# A nanobody against phosphoribosyl-AMP cyclohydrolase

The nanobody covers a helix on bacterial phosphoribosyl-AMP cyclohydrolase where acidic side chains stand among small alanines. A partly hydrophobic loop flanks one side of this patch, and strands flank the other.

Target: MDEQRDTTDRFLPRFDAAGLVTAIVVDADTQALLMVAHMNADAIEATRATGQAHFWSRSRSALWRKGETSGNGLTLVEMRVDCDQDALLLRVKPAGPACHTGRRSCFYRRVEADGGLTFLADDAQG

Starting nanobody: QVQLQESGGGLVQPGGSLRLSCAASGFTFSIYYMRWYRQAPGEEREFVAFILSSGSYTNYADSVKGRFTISRDNGKNTLYLQMNSLKPEDTAVYFCVASQLSLPPSWGQGTQVTVSS

Predicted structure:
């Protein structure tokens, strides 16, 4: 039985051909956009079970827990799903910098009209 | 339908070991995600360990890393928790939990672990 994903109260993620959904990660307190990643079913369930954000790495073909090595984990506050259930919003409390570069957000550069990049101050990131 | 029965709890001295088992029935165990939770008197239930349906990935609460090992035998429909180097703060009722992505989790009845001199 096929249910309409935008009208149901059931969580029915619509994975792409690679078995993934997009995960958009925001700071629950500031609403700053921290990063975008991908999740398969295993990553979603590991995140819900542990309260720590897990993602799927396409390049490594592996599940990974954000901050497993660095200690800069992302504690899940709330997981939301978009209207057709093919993207997730993870509202998190970061333990430290969310980006592997040591920055608050992975969105730390503005694309300029000439195609160059301008690095943003910490409070303008996200 | 989902039935989970924990066993293997008991009284043990600090530094000792216990192995908990959770026998599962009434569902296809090999496609379910499994967890252990625990609850000490007067406290909220606390995450202990998680294992993927395949067994290929595990995750632990910081308080038990290096001391506890979660495992599963999909041929025997059984989940395990090996608990080593037990401490008095590990005293709790331990619960087996089964989940699937689009279903509410199912809980066992729990087994008591007491770590005391």
């Amino acid at each position: 039985m096929d249910e309409q994903r935008d009208t149901t109260d059931r969580f029915l993620p619509r994975f792409d051909a690679a078995g993934l959904v997009t995960a958009i990660v925001v700071d629950a307190d500031t609403q700053a956009l921290l990063m975008v990643a991908h999740m398969n079913a295993d990553a979603i369930e590991a995140t819900r079970a542990t309260g720590q954000a897990h993602f799927w790495s396409r390049s490594r073909s592996a599940l990974w827990r954000k901050g497993e090595t660095s200690g800069n984990g992302l504690t899940l506050v709330e997981m939301r799903v978009d209207c057709d259930q093919d993207a997730l919003l993870l509202r998190v409390k970061p333990a430290g910098p969310a980006c592997h570069t040591g920055r608050r957000s992975c969105f730390y550069r503005r694309v300029e009209a000439d195609g160059g990049l301008t690095f943003l101050a910490d409070d303008a990131q996200g | 339908q989902v039935q989970l029965q924990e066993s293997g709890g008991g009284l043990v001295q600090p530094g000792g070991s216990l192995r908990l088992s959770c026998a599962a029935s009434g569902f296809t165990f090999s496609i379910y995600y499994m967890r252990w939770y625990r609850q000490a008197p007067g406290e909220e239930r606390e995450f202990v360990a998680f294992i993927l349906s395949s067994g290929s990935y595990t995750n632990y609460a910081d308080s038990v890393k290096g001391r506890f090992t979660i495992s599963r035998d999909n041929g025997k429909n059984t989940l395990y928790l090996q608990m080593n180097s037990l401490k008095p703060e590990d005293t709790a009722v331990y619960f087996c939990v089964a989940s699937q992505l689009s279903l509410p989790p199912s809980w066992g009845q729990g087994t008591q672990v007491t770590v005391s001199s």

All structures and binding changes here come from a computational model, and none is measured. Numbering runs sequentially along each chain, not by an antibody scheme.

At the start, the binder's Y33 and R35 in CDR1 meet the target's D42 and E45, while its F47 and F50 lie against the helix. CDR2 reaches the strands through Y57, and CDR3 reaches the loop through L101 and S102.

## 1. L52A and S99A

The binder's L52 in CDR2 rests on target D42, and its S99 in CDR3 hydrogen-bonds to target E45. Grafting L52A and S99A onto the starting design improves its predicted grip.

Both alanines only graze those acids, and binder F50 leaves target T50. However, binder Y33 gains a hydrogen bond to the D42 backbone, and the binder's L101 backbone gains one to E45. Smaller side chains may let their neighbours settle against the helix. This variant becomes the baseline.

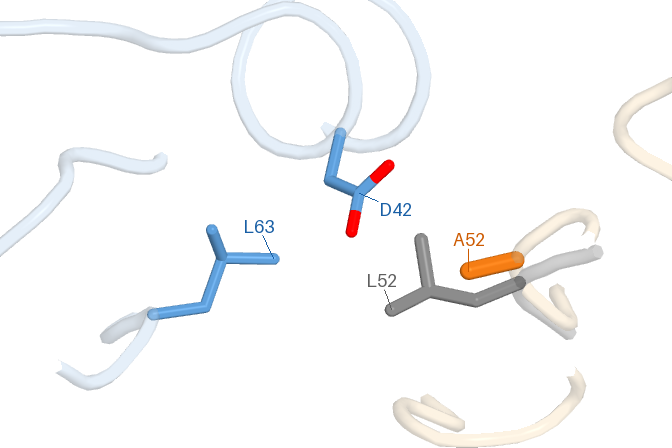
L52A beside target D42 and L63, with the old side chain gray, the new one orange and target residues blue. Here and below, any dashes link polar atoms that lie close in one sampled model; the discussion ignores those that don't recur across predictions.

## 2. L101P and S102G

Binder L101 nestles against target F15, A41, I44 and E45, and its backbone bonds to E45 and R48. Its neighbour S102 hydrogen-bonds to the backbone of target F11. Combining L101P with S102G seems to diminish predicted affinity sharply.

The proline touches target F11, P13 and E45, while the glycine holds F11 backbone to backbone. Losing leucine's hydrophobic fit and backbone bonds is a likely cost, though glycine may also loosen the loop. Neither change is kept.

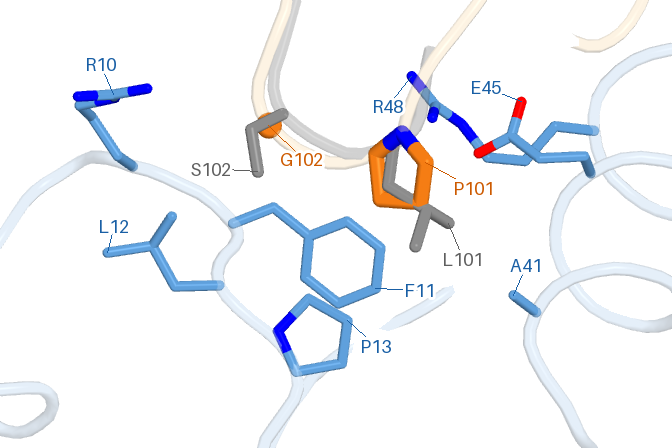
L101P and S102G with target F11, P13, E45 and R48.

## 3. Y57F and S102D

Binder Y57 lies against target H54 and L63 and hydrogen-bonds to the histidine, while binder S102 bonds to target F11. In silico, Y57F with S102D should lower affinity greatly.

The model finds no reliable placement, so there are no new contacts to read. Phenylalanine lacks the bonding hydroxyl, and aspartate cannot donate a hydrogen bond as serine can, so either could be responsible. The baseline stands.

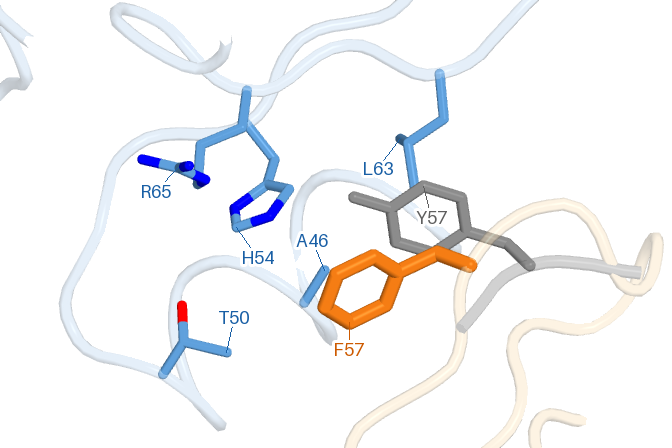
Y57F among target T50, H54, L63 and R65.

## 4. S56R and L101A

Binder S56 in CDR2 only brushes target D42, whereas L101 fills the space between the target's helix and loop. Grafting S56R and L101A onto the baseline greatly loosens its modelled grip.

The binding mode becomes uncertain. Alanine probably leaves a gap beside target F15 and I44, although the bulky arginine may also interfere. Both changes are dropped.

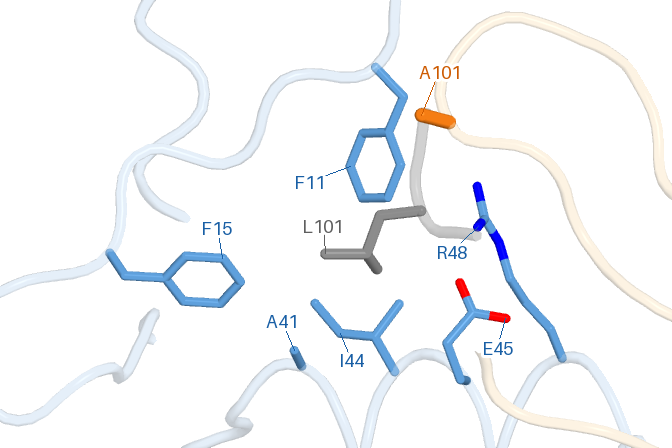
L101A laid onto the earlier design's pose, near target F15, A41 and I44.

## 5. R35W and F50L

Binder R35 forms a salt bridge with target E45 and touches A49. In CDR2, F50 covers target E45, A46 and A49. R35W with F50L seems to diminish computed affinity.

The tryptophan hydrogen-bonds to E45 and leans on target R48 and A49, but offers no charge, and the leucine reaches only A46. Binder Y57 shifts from target H54 to D42, and L101 loses its backbone bond to R48. Binder N59 and Q100 pick up bonds to H54 and R48 respectively, apparently too little compensation. The baseline stays.

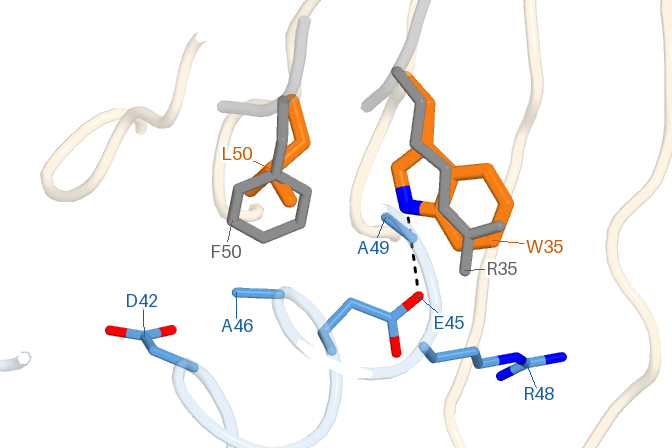
F50L and R35W against target E45, A46, R48 and A49.

## 6. Y33T, Y57K and Q100K

Binder Y33 bonds to target D42 and lies across D42 and E45. Y57 engages target H54 and L63, and Q100 in CDR3 skims target E45 and R48. In silico, Y33T, Y57K and Q100K should lower affinity steeply.

No convincing complex emerges. Removing both aromatic rings plausibly strips away packing that threonine and lysine cannot replace. Nothing carries forward.

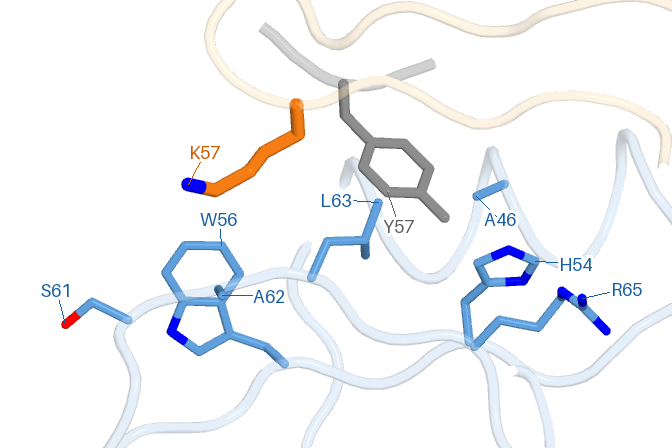
Y57K near target H54, W56, L63 and R65.

## 7. Y33W, A52N and A99S

Binder Y33 bonds to both the side chain and backbone of target D42, while binder A52 and A99 scarcely reach D42 and E45. Grafting Y33W, A52N and A99S onto the baseline improves its predicted grip.

W33 keeps a hydrogen bond to D42 and spreads over target A41 and E45. N52 bonds to and rests on D42, and the restored S99 bonds to E45. Binder L101 gives up its A41 contact and its backbone bond to E45. Fuller side-chain pairing with the acids may explain the gain, but no single change can take the credit. This is the new baseline.

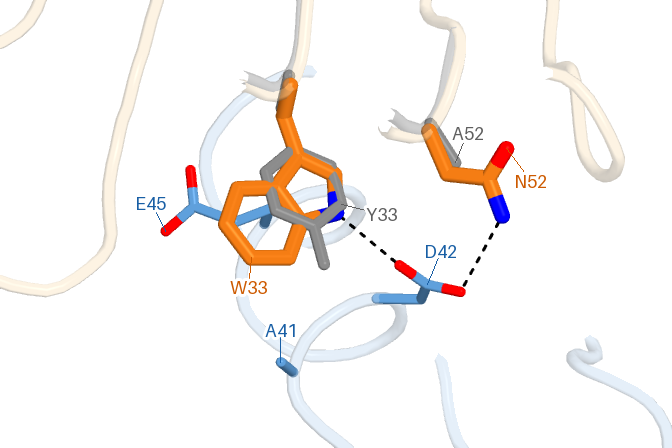
Y33W and A52N with target A41, D42 and E45.

## 8. F50L, N59R and L101A

Binder F50 covers the helix, N59 in CDR2 lightly touches target T50, H54, R65 and E68, and L101 sits against target F15, I44 and E45. Together, F50L, N59R and L101A seem to diminish predicted affinity severely.

The nanobody cannot be placed with confidence. Shrinking both hydrophobic side chains likely costs packing, and the arginine might repel R65. The changes are discarded.

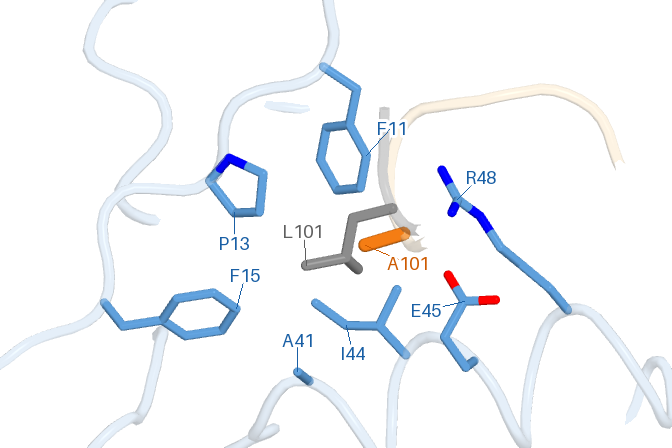
L101A overlaid on the earlier design's pose, beside target F15, I44 and E45.

## 9. F50M, S99L and L101M

Binder F50 and L101 pack at the helix, and S99 hydrogen-bonds to target E45. In silico, F50M, S99L and L101M should lower affinity greatly.

Without a dependable structure, the reason is conjecture. Leucine would put a nonpolar group beside a carboxylate, and flexible methionines may fit less snugly than the residues they replace. The baseline holds.

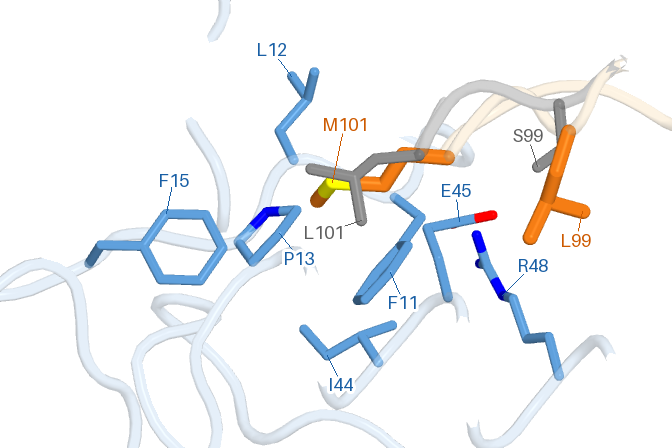
L101M and S99L laid onto the earlier design's pose, near target F15, I44 and E45.

## 10. W33Y and Y57L

Binder W33 covers target A41 and E45 and bonds to D42, while Y57 holds target H54 and L63. Grafting W33Y and Y57L onto the baseline loosens its predicted grip.

Y33 recovers its earlier bonds to D42. L57 touches D42 and L63 but loses H54, which now bonds to binder N59. The smaller ring at 33 or the missing ring at 57 could account for the decline. Neither change is retained.

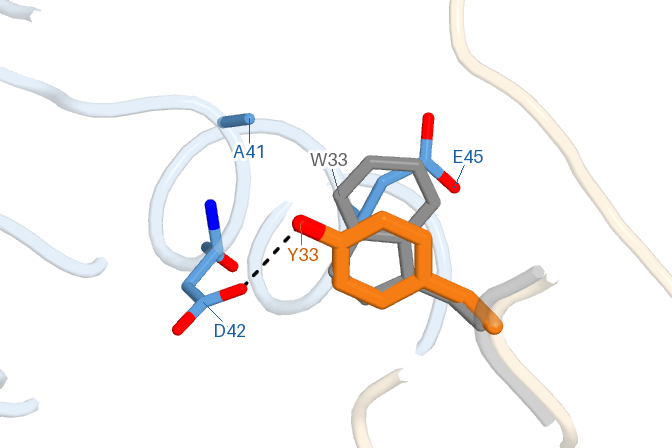
W33Y beside target A41, D42 and E45.

## 11. Y57F and S99F

The hydroxyls of binder Y57 and S99 bond to target H54 and E45 respectively. Y57F with S99F seems to diminish modelled affinity sharply.

No trustworthy arrangement results. Both hydroxyls are gone, and a phenyl ring at 99 may crowd E45. The baseline is unchanged.

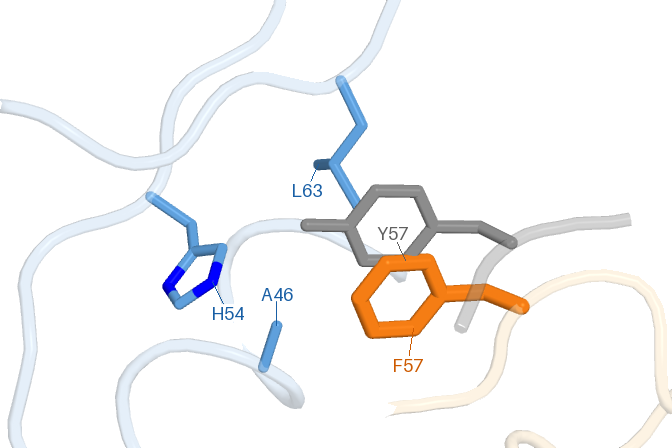
Y57F with target A46, H54 and L63.

## 12. Y57F, S99N and L101Y

Binder Y57 bonds to target H54, S99 bonds to target E45, and L101 tucks against target F15 and I44. In silico, Y57F, S99N and L101Y should lower affinity by a wide margin.

The model cannot settle on a complex. Asparagine is still polar but longer than serine, and tyrosine may be too large for leucine's niche. Their effects cannot be separated from that of Y57F, and all are dropped.

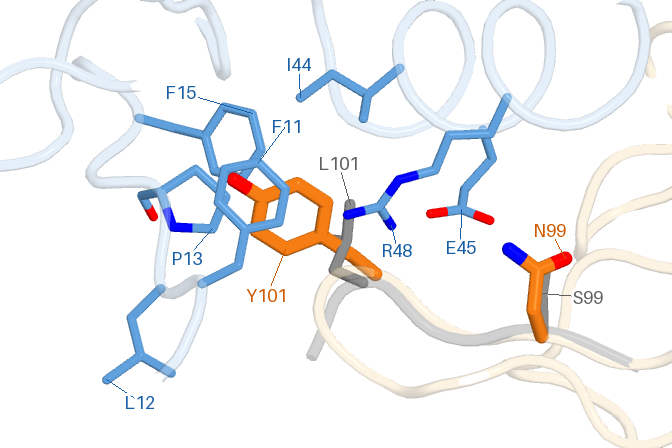
L101Y and S99N superimposed on the earlier design's pose, near target F15, I44, E45 and R48.

## 13. R35T and F50N

Binder R35 pairs with target E45, and F50 lies over target E45, A46 and A49. Grafting R35T and F50N onto the baseline greatly loosens its computed grip.

The docking is unreliable. Threonine cannot make the salt bridge, and asparagine is presumably a poor cover for alanine methyl groups. The variant is set aside.

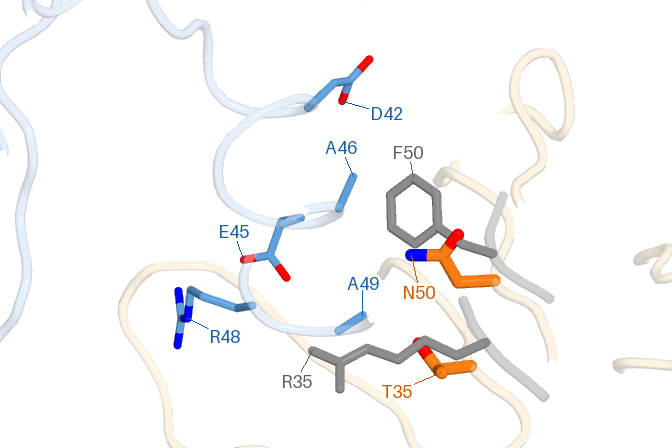
F50N and R35T facing target E45, A46 and A49.

## 14. Y57M, L101R and S102N

Binder Y57 meets target H54 and L63, L101 meets target F15, I44 and E45, and S102 bonds to target F11. Y57M, L101R and S102N seem to diminish predicted affinity drastically.

No credible interface remains to inspect. Arginine would bring charge into a largely hydrophobic niche near target R48, while methionine removes the ring beside H54, so both flanks may suffer. The baseline remains.

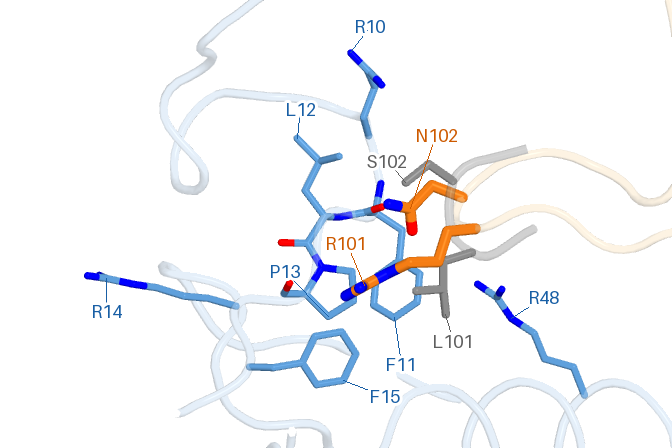
L101R and S102N near target F11, P13, F15 and R48.

## 15. N52S, Y57F and Q100G

Binder N52 bonds to target D42, Y57 bonds to target H54, and Q100 only grazes target E45 and R48. In silico, N52S, Y57F and Q100G should lower affinity greatly.

The placement is again uncertain, so contacts cannot explain the result. Serine may fall short of D42, phenylalanine lacks the hydroxyl, and glycine may make CDR3 too mobile. None is kept.

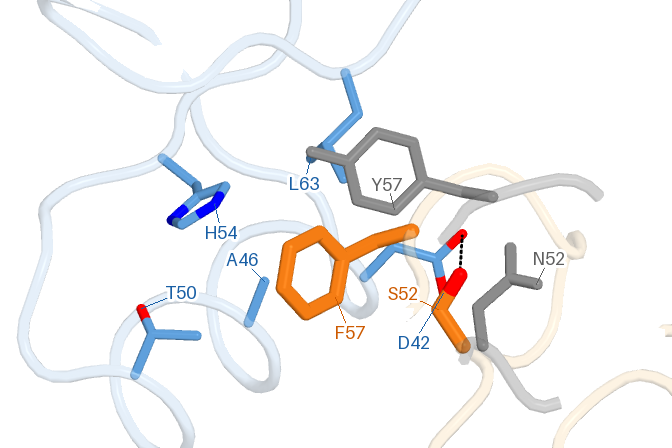
Y57F and N52S with target D42, H54 and L63.

## What this target wants

The best design is variant 7: QVQLQESGGGLVQPGGSLRLSCAASGFTFSIYWMRWYRQAPGEEREFVAFINSSGSYTNYADSVKGRFTISRDNGKNTLYLQMNSLKPEDTAVYFCVASQLSLPPSWGQGTQVTVSS

It differs from the start by Y33W and L52N and is predicted to bind better, with a confidently modelled interface. Its unchanged framework also forms salt bridges, from D62 to target R65 and from K65 to target E68, although K65 sits near the like-charged R65.

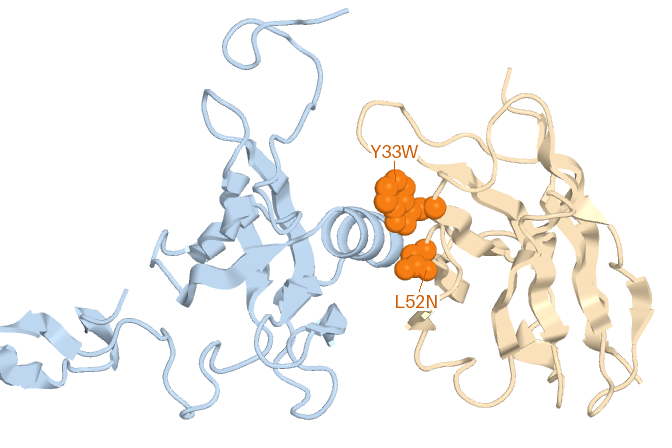
The final complex, with the target pale blue, the binder pale orange and the side chains changed by Y33W and L52N as orange spheres.

The predictions favor polar partners for the helix's acids: binder W33 and N52 for target D42, and binder R35 and S99 for target E45. Position 99 appears to need a small side chain, since alanine and serine each feature in an improved variant. The flat patch around target A46, A49 and T50 suits aromatic cover from binder F47 and F50, with Y37 bonding to the A49 backbone.

On the flanks, the predictions favor binder Y57 against target H54 and L63, L101 against target F15 and I44, and S102 at the target's F11 backbone. Every variant replacing binder R35, F50, Y57, L101 or S102, or enlarging position 99 beyond serine, fares worse, so those are the changes to avoid. Because each came with other changes, the case against any one of them remains an inference.